Nanobody changes against phosphoinositide phospholipase C

The target is phosphoinositide phospholipase C, from Boreoeutheria, in this form: MGRILNPYSRAPPGPSTSLVGYPAPASPGPGLPISQDVLLMQKGTMMRKVRSKNWKKLRYFRLQEDGMTISHARQVGARAKASFSISDVETVRNGHESELLRSLAEEFPLEQGFTIVFHGRRSNLDLVANNVEEAQIWMKGLQLLVDFVTNMDQQERLDQYRAGWSQNGDQSH
The starting binder is a nanobody, numbered sequentially along the chain shown: QVQLQESGGGLVQPGGSLRLSCAASGSVDGISFMGWYRQPPGKQREWVATILSGALELYADSVKGRFAISRDNAKNTVYLQMNDLKPEDTAVYYCNANAGKRLSWGQGTQVTVSS

In silico complex, binder last:
Amino acid sequence: MGRILNPYSRAPPGPSTSLVGYPAPASPGPGLPISQDVLLMQKGTMMRKVRSKNWKKLRYFRLQEDGMTISHARQVGARAKASFSISDVETVRNGHESELLRSLAEEFPLEQGFTIVFHGRRSNLDLVANNVEEAQIWMKGLQLLVDFVTNMDQQERLDQYRAGWSQNGDQSH
Amino acid sequence: QVQLQESGGGLVQPGGSLRLSCAASGSVDGISFMGWYRQPPGKQREWVATILSGALELYADSVKGRFAISRDNAKNTVYLQMNDLKPEDTAVYYCNANAGKRLSWGQGTQVTVSS
């Protein structure tokens, strides 16, 4: 899998109190499809990381400039505590599918919650966004990125099988 | 269903430039990303660049700083501007597009970089 660079290089302003409250970029006209989901993820937001009923911590999550790395820190501008690659993510689930988040439904609406499921034995990452709109932004944007990486991996496997069958010029997709 | 047609390939000297186009037709409203792959002679197809919905551009390390992907949604067309071309950029270039989790491919356009 090749390395991925994002020439879209501007660090977004840090979030103030809510992604939904920060000024939207100019609306794209027809012919300029700008998904605000990925751009808003690159600006980052404070979300609650949940490990148990009694362990819920605010962390600043953002998609890095490479478009493929999610990092989190204690606050805006702090050094990242940890990060993961989109390639580590198997799928994204809404909060209704998490037993832990369901057990907290009296504290927040489940529609604000979502779960990042990683490949292998890595523990799920349960998150609670500030509101339903931000949860949808992150779930949709993450799923788009996961779909892209999944398609790349599938194409590499298919190309390897085809290289085993044919050497010259009889390939079409 | 999305149909893709590449154009703009050709023969060019090292250091030269080419611009590839990929025109999408059919059910284009749901396209979430479009991109370029290439298959060098005798090698497996490799990823080159992708433009995601929202104008996020991703590039393979081997083309960073030399290639630029862009999209004209009014024409449903994606471009690959290739600058400072090298012999190792010789390949058939394929466009792809994802719509509704269905990936579509073009038929490819040949790029040959030779002195």
């Amino acid at each position: 899998m090749g390395r991925i660079l994002n020439p879209y290089s501007r660090a977004p302003p840090g979030p103030s109190t809510s992604l939904v409250g920060y000024p939207a970029p100019a609306s794209p006209g027809p012919g300029l499809p700008i998904s605000q989901d990925v751009l808003l993820m690159q600006k980052g937001t404070m979300m609650r990381k949940v490990r148990s009923k009694n362990w819920k911590k605010l962390r600043y999550f953002r998609l890095q400039e490479d478009g493929m790395t999610i990092s989190h820190a204690r606050q805006v501008g702090a050094r990242a505590k940890a990060s993961f690659s989109i390639s580590d993510v198997e799928t994204v689930r809404n909060g209704h599918e998490s037993e832990l988040l369901r057990s907290l439904a009296e504290e927040f609406p489940l529609e604000q919650g979502f779960t990042i499921v990683f490949h292998g034995r890595r523990s799920n990452l349960d998150l609670v966004a500030n509101n339903v709109e931000e949860a949808q932004i992150w779930m949709k944007g993450l799923q788009l990125l996961v779909d892209f990486v999944t398609n790349m991996d599938q194409q590499e496997r298919l190309d390897q099988y085809r290289a085993g069958w044919s050497q010259n010029g009889d390939q079409s997709h | 269903q999305v149909q893709l047609q590449e154009s703009g390939g050709g023969l060019v000297q090292p250091g030269g430039s080419l611009r590839l186009s990929c025109a999408a037709s059919g059910s284009v409203d749901g396209i979430s990303f479009m991109g370029w792959y290439r298959q060098p002679p005798g090698k497996q197809r490799e990823w080159v660049a992708t433009i995601l919905s929202g104008a996020l551009e991703l590039y393979a390390d081997s083309v960073k700083g030399r290639f630029a992907i862009s999209r004209d949604n009014a024409k449903n067309t994606v471009y690959l501007q290739m600058n400072d071309l090298k012999p190792e950029d010789t390949a058939v270039y394929y466009c792809n597009a994802n719509a509704g989790k269905r990936l579509s491919w073009g038929q490819g356009t040949q790029v040959t970089v030779s002195s």
Structures and binding outcomes alike are computed from modeled complexes of target and binder; none of them is measured.

The first candidate carries S32L. Ser32 sits in CDR1 of the binder, where it only grazes the target's Leu144. The change replaces a small polar side chain with a larger, greasy one. Predicted affinity falls sharply, and the baseline stays as it was. The model finds no reliable placement for this variant, so there are no new contacts to read. Leucine's extra bulk may be hard to fit where serine made only a light touch.

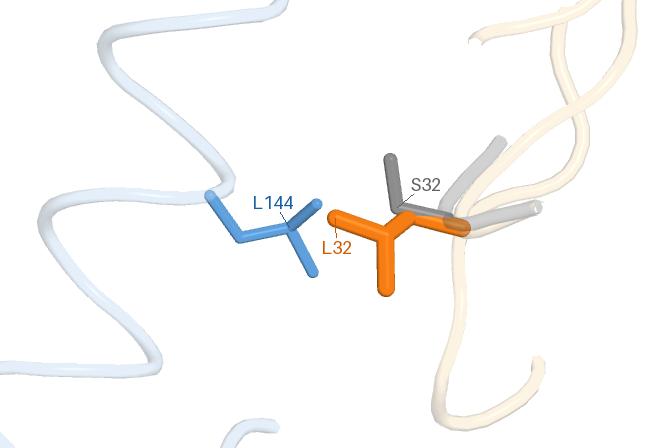
S32L, with the variant laid onto the earlier design's pose: old side chain gray, new one orange, target residue Leu144 blue. Each close-up shows one of several predicted models, with close polar atoms joined by dashes; some don't hold up in repeat predictions, and the text doesn't count them.

Next comes T50F. Thr50 opens CDR2 and rests against the target's Phe148, a large aromatic residue on a helix. Phenylalanine would set a second ring beside it. Predicted affinity again falls sharply, so the baseline is kept. The modeled complex is not settled enough to say what Phe50 touches. A plausible reading is that the ring is too big for the space threonine fills.

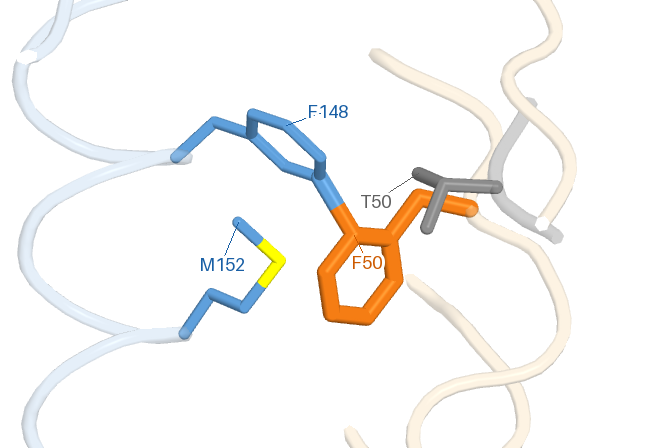
T50F, shown with target residues Phe148 and Met152.

The third candidate makes two changes in CDR2, L56P/L58F. In the baseline, Leu56 lies against the target's Val38 and Gly67, while Leu58 touches Ile4 and Phe148. The outcome is a large drop in predicted affinity, and neither change is carried forward. No dependable pose emerges, so the new contacts are unknown. Proline stiffens the backbone and phenylalanine is bulkier than leucine; either could disturb the loop, and the pair cannot be separated here.

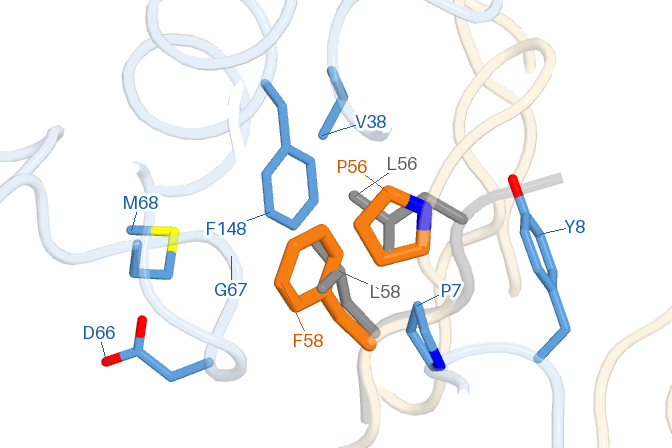
L56P and L58F, shown with target residues Pro7, Tyr8, Val38, Asp66, Gly67, Met68 and Phe148.

F33L turns to CDR1. Phe33 contacts the target's Phe148 and Asn151, one helical turn apart. Leucine is also nonpolar, but it is smaller and has no ring. With this change predicted affinity falls by a wide margin, and the baseline is unchanged. The model does not place the variant with confidence. Leucine probably cannot replace what an aromatic ring offers beside Phe148.

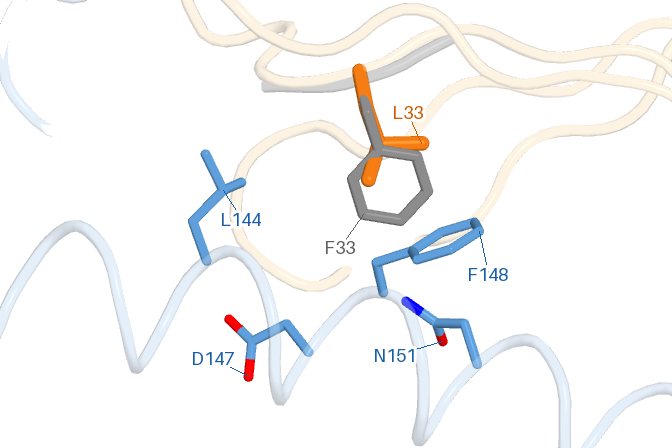
F33L, with the variant laid onto the earlier design's pose and target residues Leu144, Asp147, Phe148 and Asn151.

L52I swaps one greasy side chain for another of the same size but with its branch nearer the backbone. Leu52, in CDR2, touches the target's Leu144 and Phe148. Predicted affinity rises sharply, and L52I becomes the new baseline. Ile52 itself keeps only Phe148, but the whole binder shifts on the target. Ser53 now meets Ser35 of the target, Ala55 meets Leu39, and the Asn76 side chain hydrogen-bonds to the backbone of Leu32. The gain therefore seems to come more from the new placement than from residue 52's own contacts.

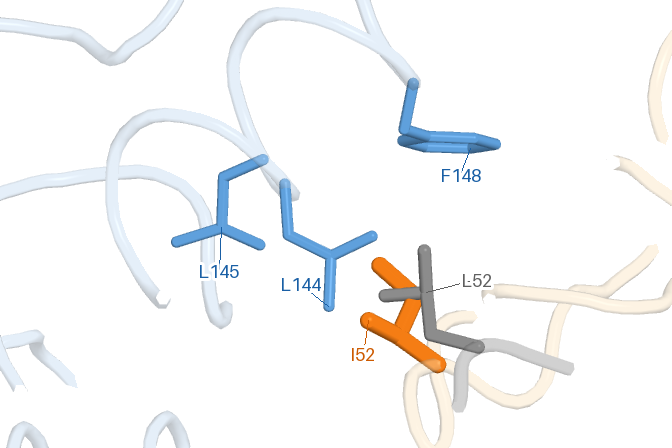
L52I, shown with target residues Leu144, Leu145 and Phe148.

Another CDR2 pair follows, S53G/L58Q. In the current baseline, Ser53 touches the target's Ser35 and shares a backbone-to-backbone hydrogen bond with it, while Leu58 lies against Gly67 and Phe148. Predicted affinity falls sharply, and the baseline holds. Gly53 keeps the backbone hydrogen bond but loses the side-chain contact. Gln58 gains a hydrogen bond to the backbone of Asp66 and touches Met68 and Phe148, while Gln44 of the binder loses Gln160 of the target. Placing a polar side chain against Phe148 may cost more than the new hydrogen bond returns, though the glycine may share the blame.

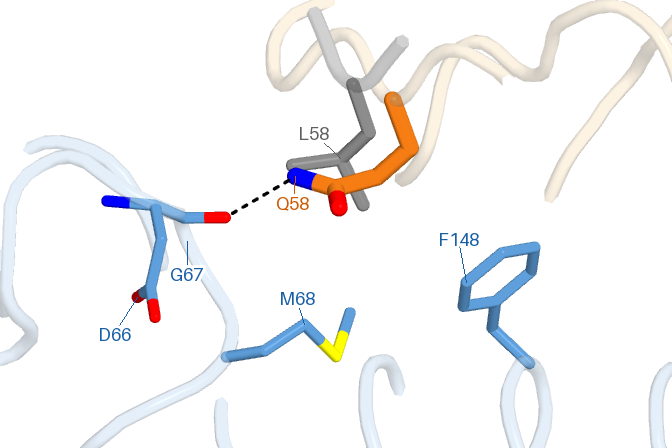
L58Q, shown with target residues Asp66, Gly67, Met68 and Phe148.

T50W puts the largest natural side chain at the CDR2 position where Thr50 touches the target's Phe148. This change brings a steep fall in predicted affinity and is not kept. Again the model cannot settle on a pose, so Trp50's contacts are unknown. As with phenylalanine at this position, sheer size is the likeliest problem.

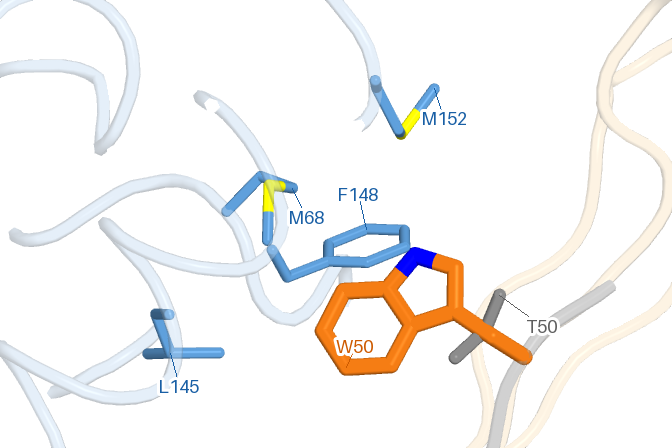
T50W, with the variant laid onto the earlier design's pose and target residues Met68, Leu145, Phe148 and Met152.

The next candidate joins I52Q/S53F. Ile52 touches the target's Phe148; Ser53 sits against Ser35 and shares the backbone hydrogen bond with it. The change makes the first position polar and the second large and aromatic. Predicted affinity falls sharply, and the baseline remains. No trustworthy pose is available. Glutamine is a poor match for greasy Phe148, and phenylalanine is far bulkier than serine, but the test does not show which matters more.

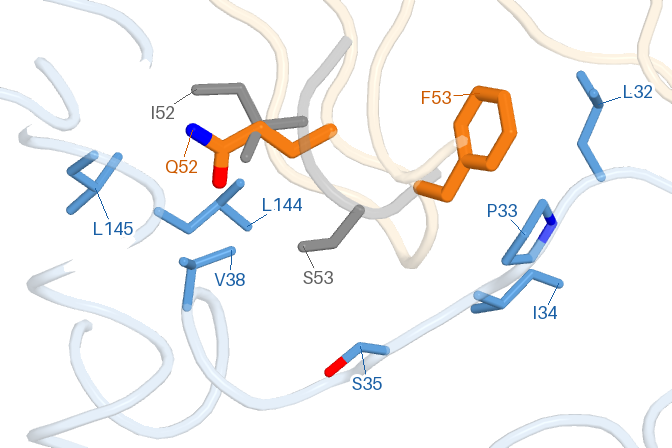
I52Q and S53F, with the variant laid onto the earlier design's pose and target residues Leu32, Pro33, Ile34, Ser35, Val38, Leu144 and Leu145.

D29S/T50A trims two side chains. Asp29, in CDR1, brushes the target's Pro33, and Thr50 touches Phe148. Predicted affinity stays about level, so the baseline is not replaced. Ala50 still reaches Phe148, and Ser29 lightly touches Gly31 and Pro33. Elsewhere, the Ser53 side chain gains a hydrogen bond to the backbone of the target's Ser35, while Arg45 loses its hydrogen bond to Gln155. The gain and the loss may roughly cancel.

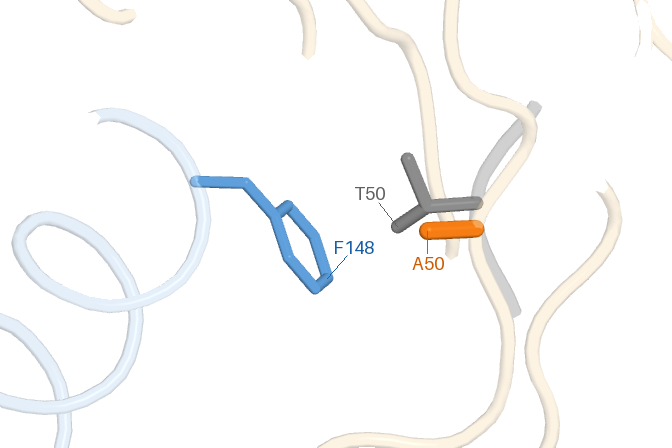
T50A, shown with target residue Phe148.

K101G/L103D reworks CDR3. Lys101 forms a salt bridge with the target's Asp147, and Leu103 touches Asn151 and Gln155. The pair removes a positive charge and introduces a negative one. Predicted affinity rises, and both changes enter the baseline. Gly101 has no lasting contact with the target, so the salt bridge is gone. Asp103, however, hydrogen-bonds to Asn151 and Gln155, and Arg45 comes into closer contact with Asp159. An acidic side chain suits those two polar residues better than leucine does, which may outweigh the lost salt bridge, although the two changes were never tested apart.

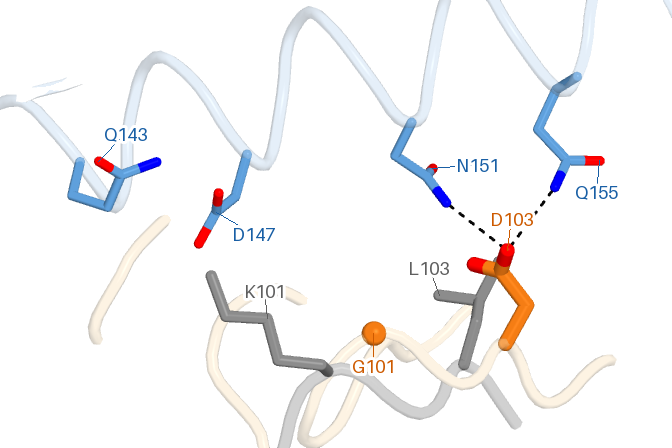
K101G and L103D, shown with target residues Gln143, Asp147, Asn151 and Gln155.

S32G/D103I changes CDR1 and CDR3 together. Ser32 only grazes the target's Leu144, while Asp103 holds its hydrogen bonds to Asn151 and Gln155. Predicted affinity falls, and the baseline stands. Gly32 still just brushes Leu144. Ile103 keeps contact with Asn151 but has no hydrogen bonds to offer, and Arg45 loses its salt bridge with Asp159. Ile52 does pick up Leu145, while Leu58 lets go of Gly67. The loss of polar contacts is the more likely cause, but glycine's part is untested.

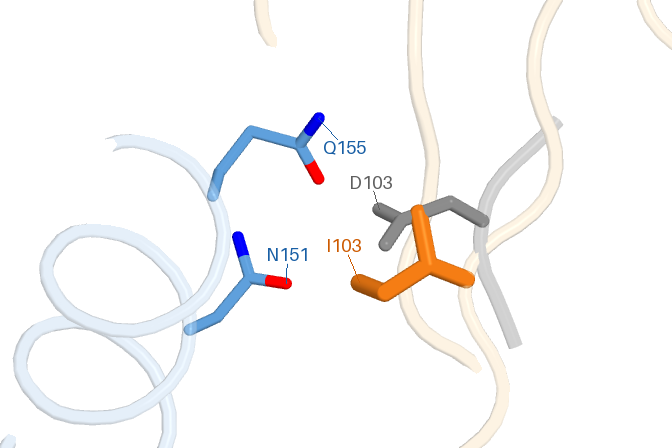
D103I, shown with target residues Asn151 and Gln155.

D29V replaces a charged CDR1 residue with a nonpolar one. Asp29 makes only light contact with the target's Gly29, Gly31 and Pro33. Predicted affinity drops steeply, and the change is dropped. Val29 has no steady contact, the binder shifts, and Asn73 loses its touch on Ile34 of the target. So large an effect from so lightly placed a residue is not fully explained by the contacts; losing aspartate's charge and polarity may upset the pose.

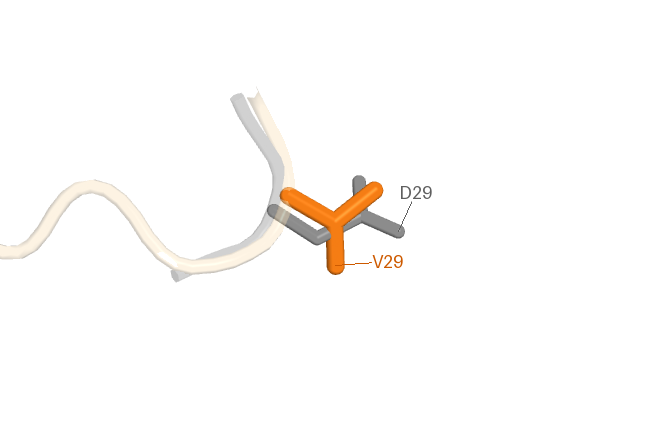
D29V, with the old binder laid onto the new pose and no target residue close enough to be drawn.

S53E lengthens a CDR2 side chain and gives it a negative charge. Ser53 rests on the target's Ser35 and shares a backbone hydrogen bond with it. Predicted affinity is essentially unchanged, so the baseline is retained. Glu53 touches Ser35, Asp37, Val38 and Leu144, and its side chain hydrogen-bonds to the backbone of Asp37 and Val38. It also brings its negative charge close to that of Asp37, and this repulsion may offset the added contacts.

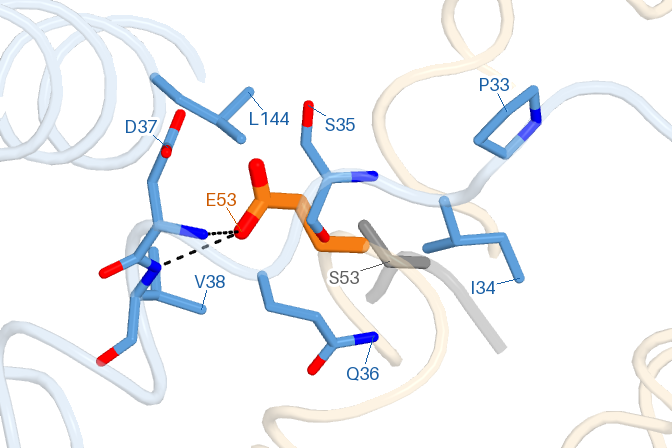
S53E, shown with target residues Pro33, Ile34, Ser35, Gln36, Asp37, Val38 and Leu144.

L56N/D103N puts asparagine at two positions. Leu56 lies against the target's Val38 and Gly67, and Asp103 hydrogen-bonds to Asn151 and Gln155. Predicted affinity falls sharply, and neither change is adopted. The pose is too uncertain to give new contacts. Polar asparagine is a poor partner for Val38, which may explain part of the loss; the effect of removing the charge at 103 cannot be separated from it.

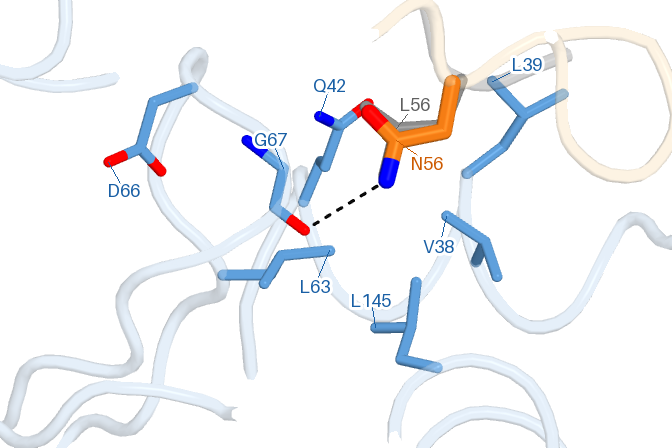
L56N, shown with target residues Val38, Leu39, Gln42, Leu63, Asp66, Gly67 and Leu145.

A55V adds a little greasy bulk in CDR2, where Ala55 touches the target's Leu39. Predicted affinity rises, and A55V joins the baseline. Val55 meets the same residue, Leu39, with no other contact clearly gained or lost. The likely reason is simple: valine offers more nonpolar surface to a nonpolar partner.

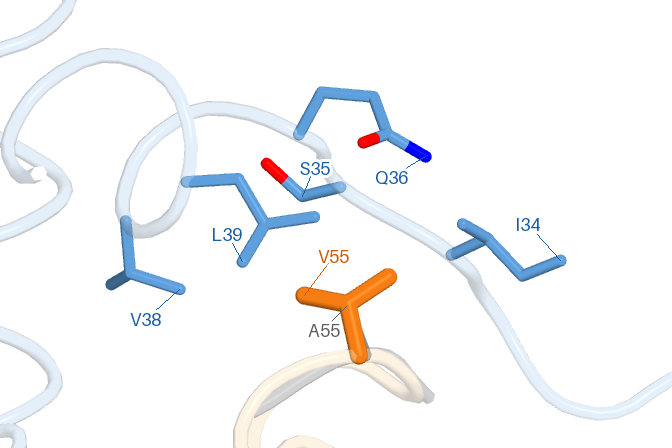
A55V, shown with target residues Ile34, Ser35, Gln36, Val38 and Leu39.

L56I makes a subtle change of shape next door. Leu56 sits against the target's Val38 and Gly67. Predicted affinity falls, and leucine stays. Ile56 keeps Val38 and reaches Leu39, but it gives up Gly67, and Asn73 loses Ile34. The two side chains are equally greasy, so the difference probably lies in where the branch sits.

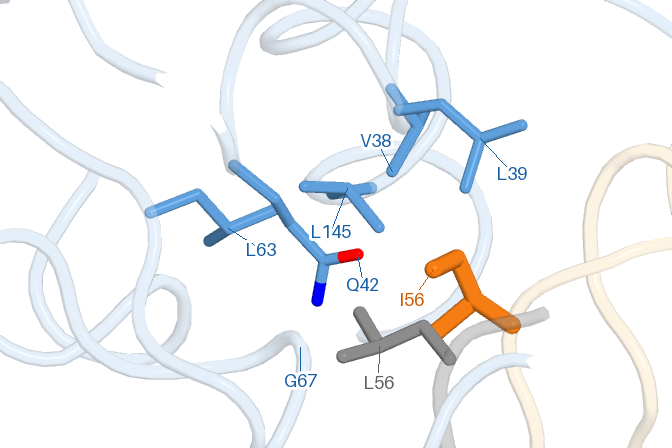
L56I, shown with target residues Val38, Leu39, Gln42, Leu63, Gly67 and Leu145.

V28T replaces a nonpolar CDR1 side chain with a polar one of similar size. Val28 rests on the target's Gly31. Predicted affinity hardly moves, and the baseline is left alone. Thr28 only skims Leu32 and Pro33. The Asn76 side chain gains a hydrogen bond to the backbone of Pro30, while Asn73 loses Ile34, so small gains and losses may balance.

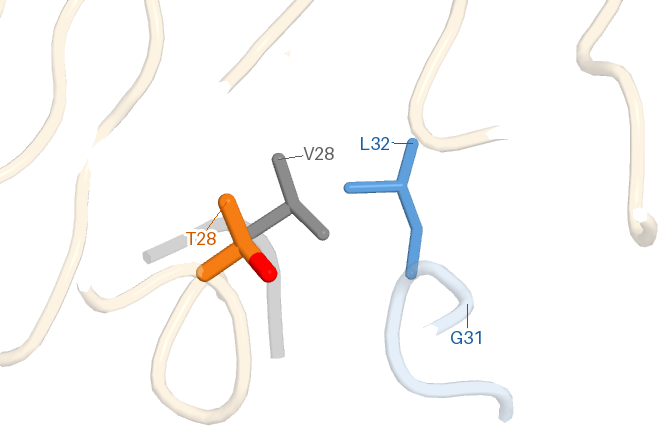
V28T, shown with target residues Gly31 and Leu32.

N98I places a greasy side chain in CDR3, where Asn98 lightly touches the target's Asn151. Predicted affinity falls sharply, and the baseline does not change. The binder shifts, and Ile98 ends up against Ser35. Tyr37 loses Gln155, Arg45 loses its close contact with Asp159, and Leu56 loses Gly67. A nonpolar side chain seems ill suited to these polar neighbors, and the shift weakens contacts well beyond position 98.

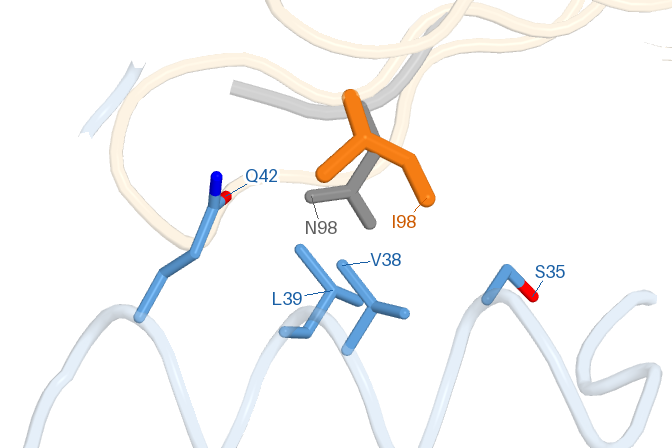
N98I, with the old binder laid onto the new pose and target residues Ser35, Val38, Leu39 and Gln42.

The best design overall is therefore the starting nanobody with L52I, K101G/L103D and A55V, and its predicted affinity is far above that of the start: QVQLQESGGGLVQPGGSLRLSCAASGSVDGISFMGWYRQPPGKQREWVATIISGVLELYADSVKGRFAISRDNAKNTVYLQMNDLKPEDTAVYYCNANAGGRDSWGQGTQVTVSS

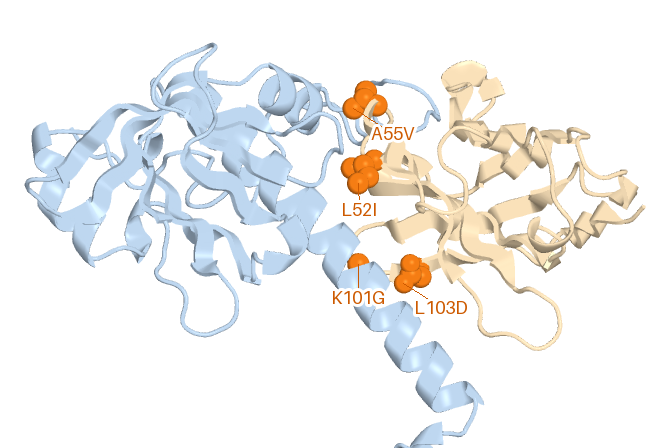
The whole final complex, target pale blue and binder pale orange, with the side chains that differ from the start as orange spheres.

What does this target want from a binder? The predictions favor a greasy center built around the target's Phe148. Phe33 should stay aromatic, since leucine does badly there. Position 50 needs something small: threonine and alanine are tolerated, phenylalanine and tryptophan are not. Position 52 favors isoleucine over leucine. Glutamine at 52 or 58 appears only in failing pairs, so the case against polar side chains there is suggestive rather than proven.

At the edge of CDR2, valine at 55 suits Leu39, and leucine at 56 suits Val38 and Gly67 better than isoleucine does. Position 53, beside Ser35, accepts serine or glutamate about equally, but a longer acidic side chain must contend with Asp37.

The other side of the site is polar. Arg45 pairs with Asp159 and Gln155, and is best left undisturbed. Aspartate at 103 is favored for reaching Asn151 and Gln155, though every test of that position came with a second change. The salt bridge from Lys101 to Asp147 appears dispensable in that setting.

Finally, the predictions advise care with residues that scarcely touch the target. Leucine at 32, valine at 29 and isoleucine at 98 each cost a great deal, so new greasy side chains at these positions are best avoided. Whether any of these designs binds in reality remains unknown.